# Designing a minibinder against a YhcH/YjgK/YiaL family protein

The chemical problem at this site is that greasy and charged groups lie side by side. The target, a YhcH/YjgK/YiaL family protein from Enterobacterales, exposes tyrosine, isoleucine and proline on its strands, close to loops bearing arginine and glutamate. The helical, 73-residue minibinder has to cover the nonpolar surface while giving the charges suitable partners. All structures and binding effects described here are computed, not measured.

Target sequence: MISGNITHWNKEKPAFHAVFSQVIDYIKNNDLASLATGKYPVIEDKLICIIQSYPTIELSESRPESHVQFIDLQYLIEGEEIIGFSTLSPSSRIVEDNAHANDMIYYDMSTQQDVLTLNAHDFCVFFPGDIHRTRGKVNQPVTIKKAVFKIHLSLLG

Starting binder: GLTPRQRRRLRRLARQPGDEARRRELRRLLRELARAFPSASPAAFRAELEELTRGMSGEEAYWLYSGFDEAMQ

The two are predicted to dock like this:
């Protein structure tokens, strides 16, 4: 898992694979705040921007998840959000494996995780094997708007 | 409010693998329920969705809330 902020991108860019520059450029060149919720193909089925909006909840009520074929870059447009993260281990308990259907694996709600608070312009990158929870409220539930970029692993190499 | 049967059906559809057919079915059901909701209040129906989506991932919640937004257009 990698976290960053787009206002620091010039300093952070050399540490990232070039595909992430395409994502950050897309964020900078498009008014994502004005987009309706939905899916926006950026590179056919290999890079997809998904605009999402919903209220935050207790983080412990969110289902832990991971992916197999896609990297998630999650960019917070508006609001505040706590996310949980951990690395897949032999002790990780899968409760629902939908990898072949929609690239989603869900884990037991008891999964122990570290937490990070996101504000507008913050982003997180979740690789395959990064178990993550999202929609965490900081104090009070707020409606958030975010972009989830699905980045197919083939774009890395 | 939403009946227990309606809640189970919405949860099942939101938890199915996201494809276009599932999204269309979910959107159709949300449209039906919103029109039949006694108060005819989008705010009241949205409050029902907030309770329903407790325990859902971001992707599951995305399917319900985007379907609701489209149904209210």
């Amino acid at each position: 898992m990698i976290s960053g902020n787009i206002t620091h991108w010039n300093k952070e860019k050399p540490a990232f694979h070039a595909v992430f520059s395409q994502v950050i450029d897309y964020i900078k060149n498009n008014d994502l705040a004005s987009l309706a919720t939905g899916k926006y193909p950026v590179i056919e089925d290999k890079l997809i921007c998904i605009i999402q909006s919903y209220p935050t909840i207790e983080l412990s009520e969110s289902r832990p998840e991971s992916h197999v074929q896609f990297i998630d870059l999650q960019y917070l447009i508006e609001g505040e959000e706590i996310i949980g993260f951990s690395t897949l281990s032999p002790s990780s308990r899968i409760v629902e494996d939908n990898a072949h259907a929609n690239d989603m694996i869900y884990y037991d709600m008891s999964t122990q995780q570290d937490v990070l608070t996101l504000n507008a312009h913050d982003f997180c990158v979740f690789f395959p094997g990064d178990i993550h929870r999202t929609r965490g409220k900081v104090n009070q539930p707020v409606t958030i708007k975010k972009a989830v970029f699905k980045i197919h692993l083939s774009l890395l190499g | 409010g939403l009946t227990p049967r309606q809640r189970r059906r919405l949860r099942r559809l939101a938890r199915q693998p996201g494809d276009e057919a599932r999204r269309r079915e979910l959107r159709r059901l949300l449209r039906e329920l919103a029109r039949a909701f006694p108060s005819a209040s989008p705010a009241a129906f949205r409050a029902e969705l907030e309770e329903l989506t407790r325990g859902m991932s971001g992707e599951e919640a995305y399917w319900l809330y985007s379907g609701f937004d489209e149904a209210m257009q």

In the starting model, the binder's fourth helix rests on the strands, with Ala61, Tyr62 and Tyr65 against them. Binder Arg15, Arg54 and Glu60 form salt bridges with target Glu96, Glu61 and Arg63, respectively. Every mutation is in the binder, and each design is built on and compared with the template, the best design up to that point.

## Design 1: T53A/E59D

The predicted effect of T53A/E59D on binding is about neutral. In helix 3, Ala53 loses the backbone hydrogen bond that Thr53 makes to target Arg135, while Asp59 in helix 4 sits more firmly against target Met104. Binder Ser57 trades its hydrogen bond with target Tyr106 for one with Glu65, and binder Met56 gains a backbone bond to target Arg63. Gains and losses may cancel. The template is unchanged.

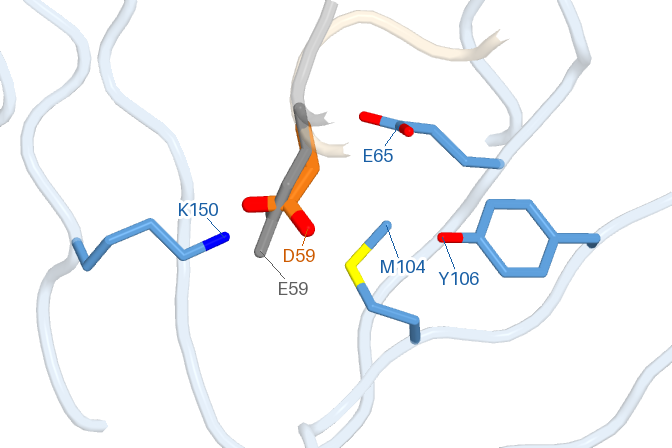
E59D with target Glu65, Met104 and Tyr106, showing the old side chain in gray, the new one in orange and target residues in blue. Here and below, any dashes link polar atoms that lie close in one sampled model; a bond that most other predictions lack is treated as absent in the text.

## Design 2: G58V/Y62L

If G58V/Y62L is made, the binder is predicted to bind far worse, and no reliable complex emerges. In the template, Gly58 of helix 4 lightly brushes target Gln52, Tyr54, Glu65, Thr134 and Arg135, while Tyr62 lies against target Gly38, Ile50 and Gln52. Valine may crowd the first spot and leucine underfill the second. Neither is kept.

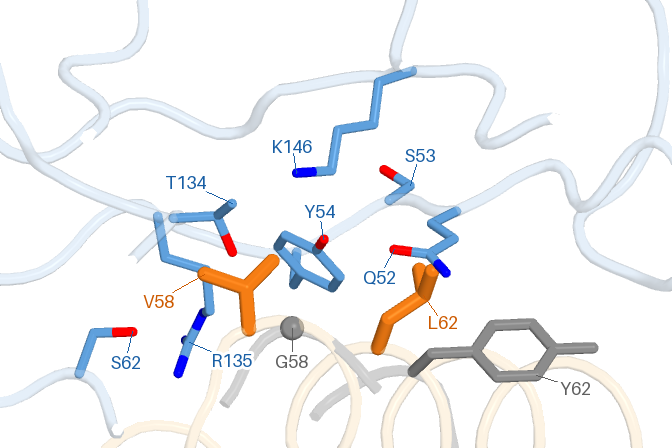
G58V/Y62L laid onto the template's pose, near target Gln52, Tyr54, Thr134 and Arg135.

## Design 3: S57K/E60R/A61R

Set against the template, S57K/E60R/A61R is a far weaker predicted binder, with no dependable binding position. It removes the loop serine that hydrogen-bonds to target Tyr106, reverses the charge paired with target Arg63, and puts a long cation where alanine fits against target Tyr54 and Arg135. Repulsion from those arginines is a plausible cause. The template stands.

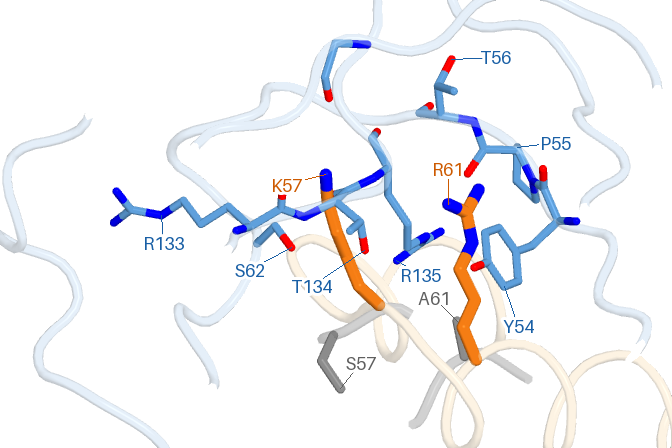
S57K and A61R laid onto the template's pose, near target Tyr54, Pro55 and Arg135.

## Design 4: T53Y/S57D

With T53Y/S57D introduced, predicted affinity falls steeply and the binder's placement becomes uncertain. A large ring at 53 could displace the backbone that bonds to target Arg135. Aspartate at 57 replaces the neutral hydroxyl serving target Tyr106 with a charge, in a region that also holds target Glu65. Either could be responsible, and both are dropped.

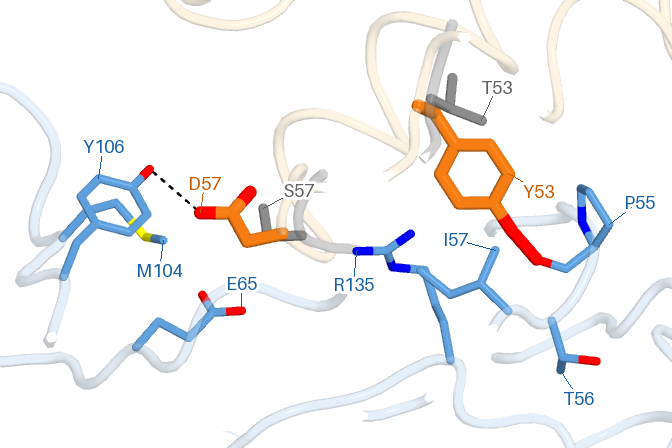
T53Y/S57D with target Glu65, Tyr106 and Arg135.

## Design 5: R15Y/E59L/Y65S

R15Y/E59L/Y65S is expected to make the binder much looser, and yields no trustworthy complex. Tyrosine cannot reproduce the salt bridge from Arg15 in helix 1 to target Glu96, and serine lacks the ring that Tyr65 lays on target Tyr54 and Pro55. Leucine might suit target Met104, which Glu59 only grazes, but any benefit is hidden. The template stays.

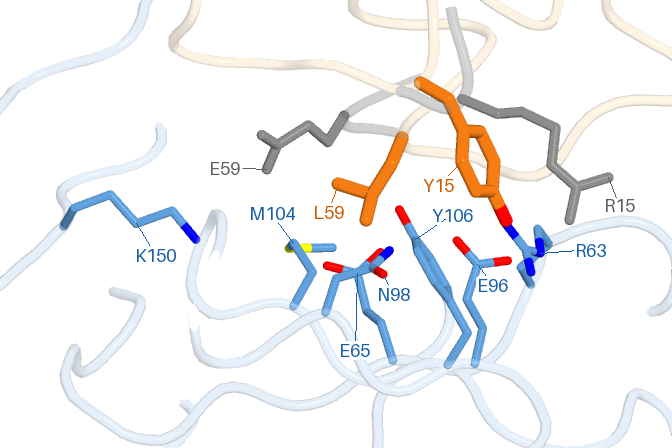
R15Y and E59L laid onto the template's pose, near target Arg63, Glu96 and Met104.

## Design 6: Q16R/E60D/S66V

Benchmarked against the template, Q16R/E60D/S66V ranks far lower for predicted binding, without a settled pose. Loop residue Gln16 has no lasting target contact, and Ser66 in helix 4 only skims target Thr37. The clearest suspect is Asp60, which keeps its charge but may be too short to reach target Arg63. None is carried forward.

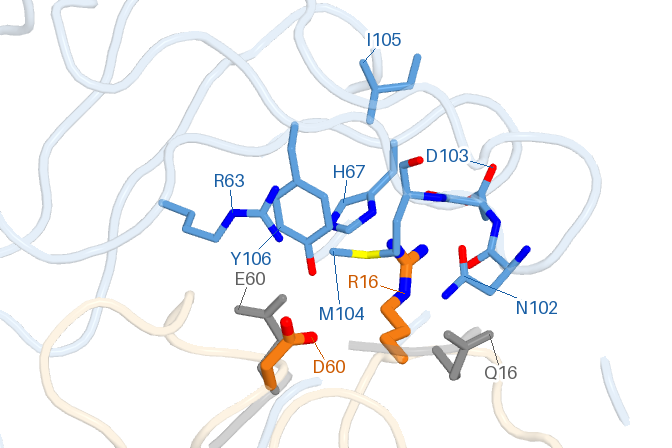
Q16R and E60D laid onto the template's pose, near target Arg63, Asn102 and Met104.

## Design 7: E59A/Y62Q

The computed effect of E59A/Y62Q is strongly unfavorable for binding, and the model cannot place the binder with confidence. Alanine removes an acid with little direct contact. Flexible, polar glutamine replaces the flat ring covering target Gly38, Ile50 and Gln52, which seems the larger loss, though the two are not separated. Both are discarded.

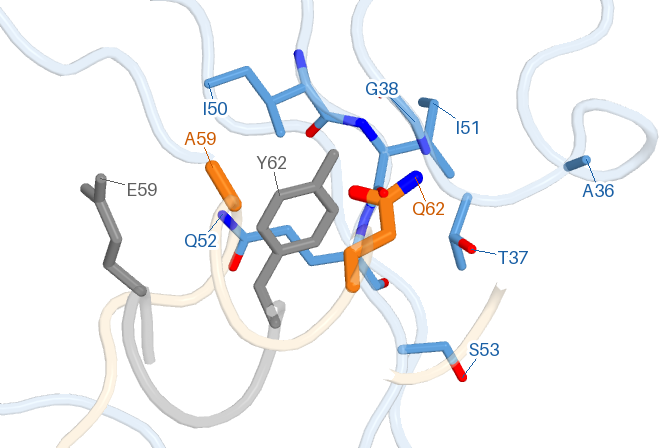
E59A/Y62Q laid onto the template's pose, near target Gly38, Ile50 and Gln52.

## Design 8: R15K/R23Y/A61E

If R15K/R23Y/A61E is made, modelled binding is far worse, with no convincing arrangement. Lys15 keeps the charge that pairs with target Glu96, and Arg23 in helix 2 has no regular contact to lose. Glu61 in the binder could in principle pair with target Arg135, but since the Arg61 design also fares badly, room beside target Tyr54 may matter more than charge. The template is retained.

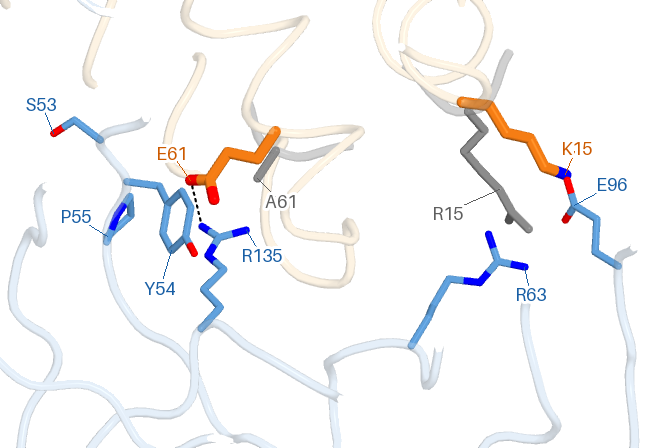
R15K and A61E with target Tyr54, Arg63, Glu96 and Arg135.

## Design 9: E50V/G58M

Relative to the template, E50V/G58M is a much weaker predicted binder that finds no reliable pose. Valine shortens the helix 3 side chain resting on target Pro55. Methionine is more adaptable than valine at 58, yet it still adds bulk where glycine approaches target Tyr54 and Arg135, and may hold the helix away. Neither mutation is adopted.

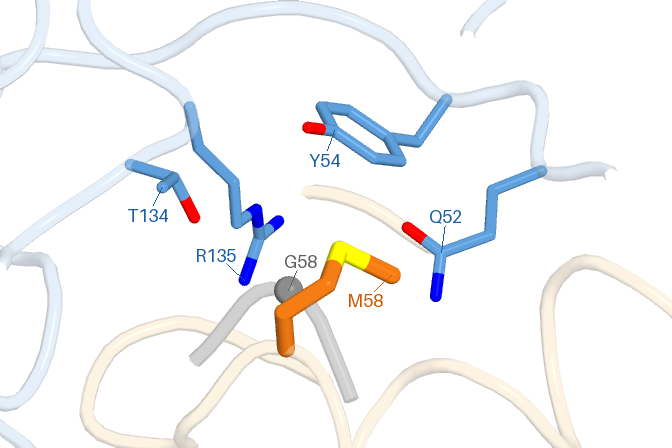
G58M with target Gln52, Tyr54, Thr134 and Arg135.

## Design 10: Q16L/E59K

With Q16L/E59K introduced, computed affinity drops sharply and the complex is poorly defined. The template's contacts do not explain this, since Gln16 has no steady partner and Glu59 only grazes target Met104. Reversing a charge near target Lys150 is one possible cause. The template is unchanged.

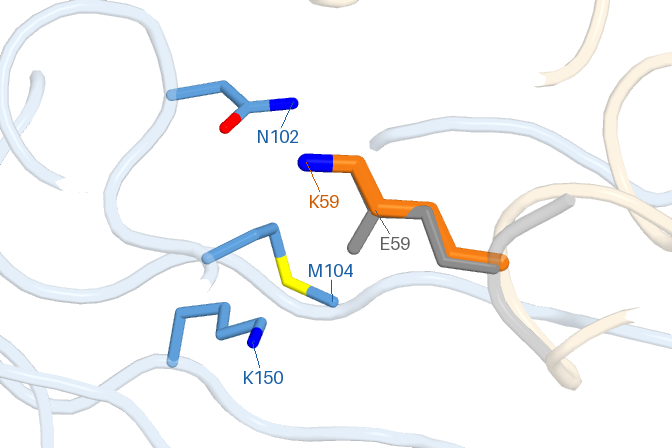
E59K laid onto the template's pose, near target Asn102, Met104 and Lys150.

## Design 11: T53S

T53S is predicted to make the binder tighter. Ser53 keeps the backbone hydrogen bond to target Arg135 and adds one through its side chain. Threonine also has a hydroxyl, so losing the methyl group probably frees that hydroxyl to face the arginine. As the only mutation, T53S earns the credit, and this design becomes the template.

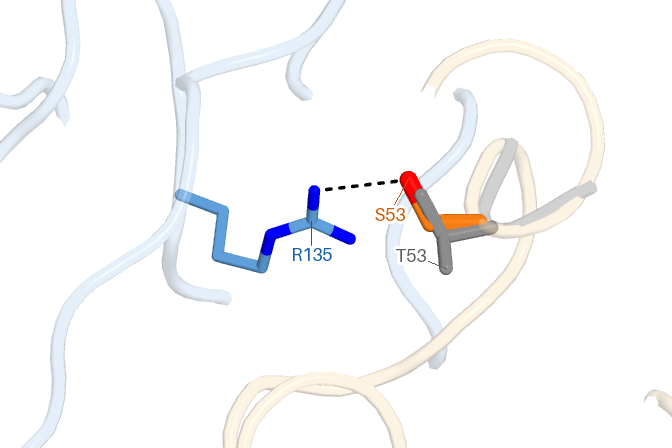
T53S with target Arg135.

## Design 12: S39G/Y65F

Against the new template, S39G/Y65F ranks higher for predicted binding. Binder position 39, in a loop, makes no persistent target contact with either residue. Phe65 covers target Tyr54 and Pro55 just as tyrosine does, so the hydroxyl appears dispensable. A more nonpolar ring or a freer loop could help, but the contacts do not settle which. Both mutations join the template.

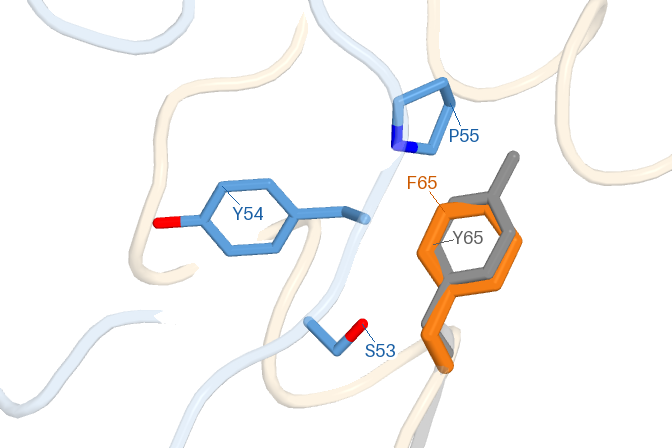
Y65F with target Ser53, Tyr54 and Pro55.

## Design 13: D19E/A40G/E59D

The predicted effect of D19E/A40G/E59D is favorable for binding. In helix 2, Asp19 has no steady partner, whereas Glu19, longer by one methylene, forms a salt bridge with target Lys39. Loop position 40 stays off the target, and position 59 rests on target Met104 with either acid. The new bridge is the likeliest explanation, though it is not tested alone. All three are carried forward.

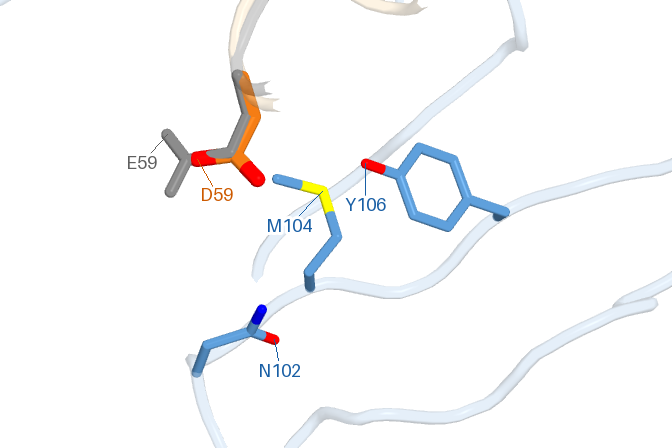
E59D with target Asn102, Met104 and Tyr106.

## Design 14: P17L/R46W/G58W

If P17L/R46W/G58W is made, the binder is expected to bind far worse, and no credible complex results. In the current template, loop residue Pro17 sits against target Asn98 and Ala101 and makes a backbone hydrogen bond to Asn102, an arrangement leucine may loosen. Arg46 in helix 3 only brushes target Thr143. Tryptophan at 58 probably worsens the crowding suspected for valine and methionine. The template stands.

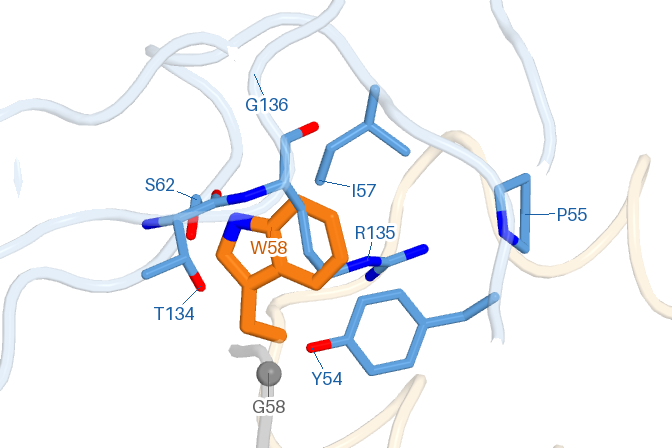
G58W laid onto the template's pose, near target Tyr54, Thr134 and Arg135.

## Design 15: S53A/D59E

Set against the template, S53A/D59E is a weaker predicted binder. Ala53 keeps the backbone bond to target Arg135 but has no hydroxyl for the side-chain bond, while Glu59 still meets target Met104. Elsewhere, binder Glu19 loses its bridge to target Lys39, and binder Arg23 comes close to that like charge. The result fits a useful serine hydroxyl, although two positions change. Ser53 and Asp59 stay.

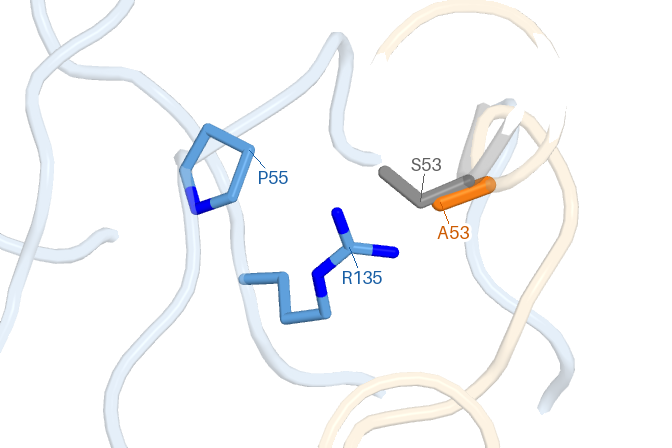
S53A with target Pro55 and Arg135.

## Design 16: Y62R

With Y62R introduced, predicted affinity falls a long way. Arg62 still lies against target Ile50 and Gln52 and reaches Tyr54, but gives up the tyrosine's contacts with Gly38 and Lys39. Binder Glu19 also loses its salt bridge, and binder Pro17 slips off target Asn98 and Ala101. A flexible cation seems a poor substitute for a ring beside a lysine. Tyr62 is kept.

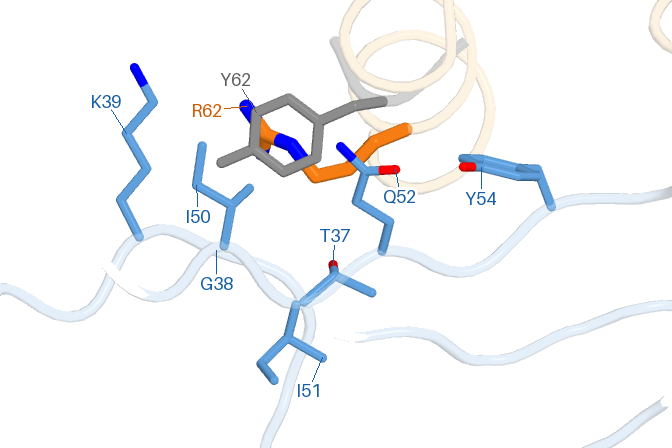
Y62R with target Gly38, Lys39, Ile50, Gln52 and Tyr54.

## The resulting binder

The best overall is design 13, which carries D19E/S39G/A40G/T53S/E59D/Y65F. Its predicted binding is far better than that of the starting binder, and its interface is modelled with confidence.

Final binder: GLTPRQRRRLRRLARQPGEEARRRELRRLLRELARAFPGGSPAAFRAELEELSRGMSGDEAYWLFSGFDEAMQ

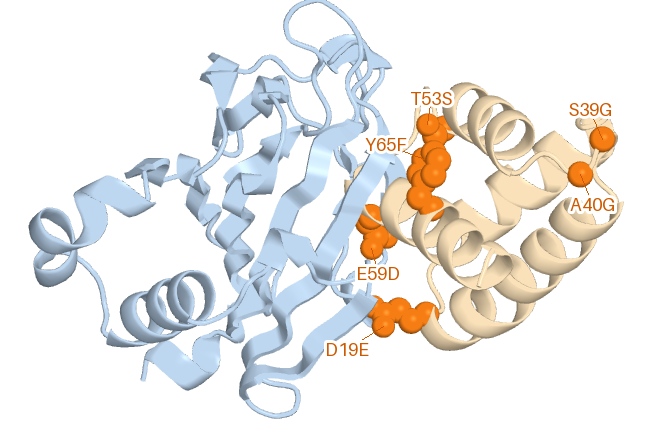
The final complex, with the target in pale blue, the binder in pale orange and side chains that differ from the start as orange spheres.

## What this target wants

The predictions favor a close-fitting fourth helix, with tyrosine at binder position 62 over target Gly38, Lys39, Ile50 and Gln52, and phenylalanine at 65 over target Tyr54 and Pro55. Alongside these rings they favor very small residues, Gly58 and Ala61.

Around that core, the favored binder offers Ser53 and the Met56 backbone to target Arg135, Ser57 to Tyr106, and Pro17 to the stretch from Asn98 to Asn102. Its charges complement the target's: binder Glu19 meets Lys39, Glu60 meets Arg63, and Arg54 meets Glu61. Either acid at 59 can rest on target Met104.

The predictions argue against bulk at 53, 58 or 61, loss of the ring at 62 or 65, charge at 57, a shortened or reversed acid at 60, and a non-acidic residue at 59. Only the preferences for serine over threonine at 53 and tyrosine over arginine at 62 rest on single mutations. The others are inferred from combined mutations or from modelled contacts.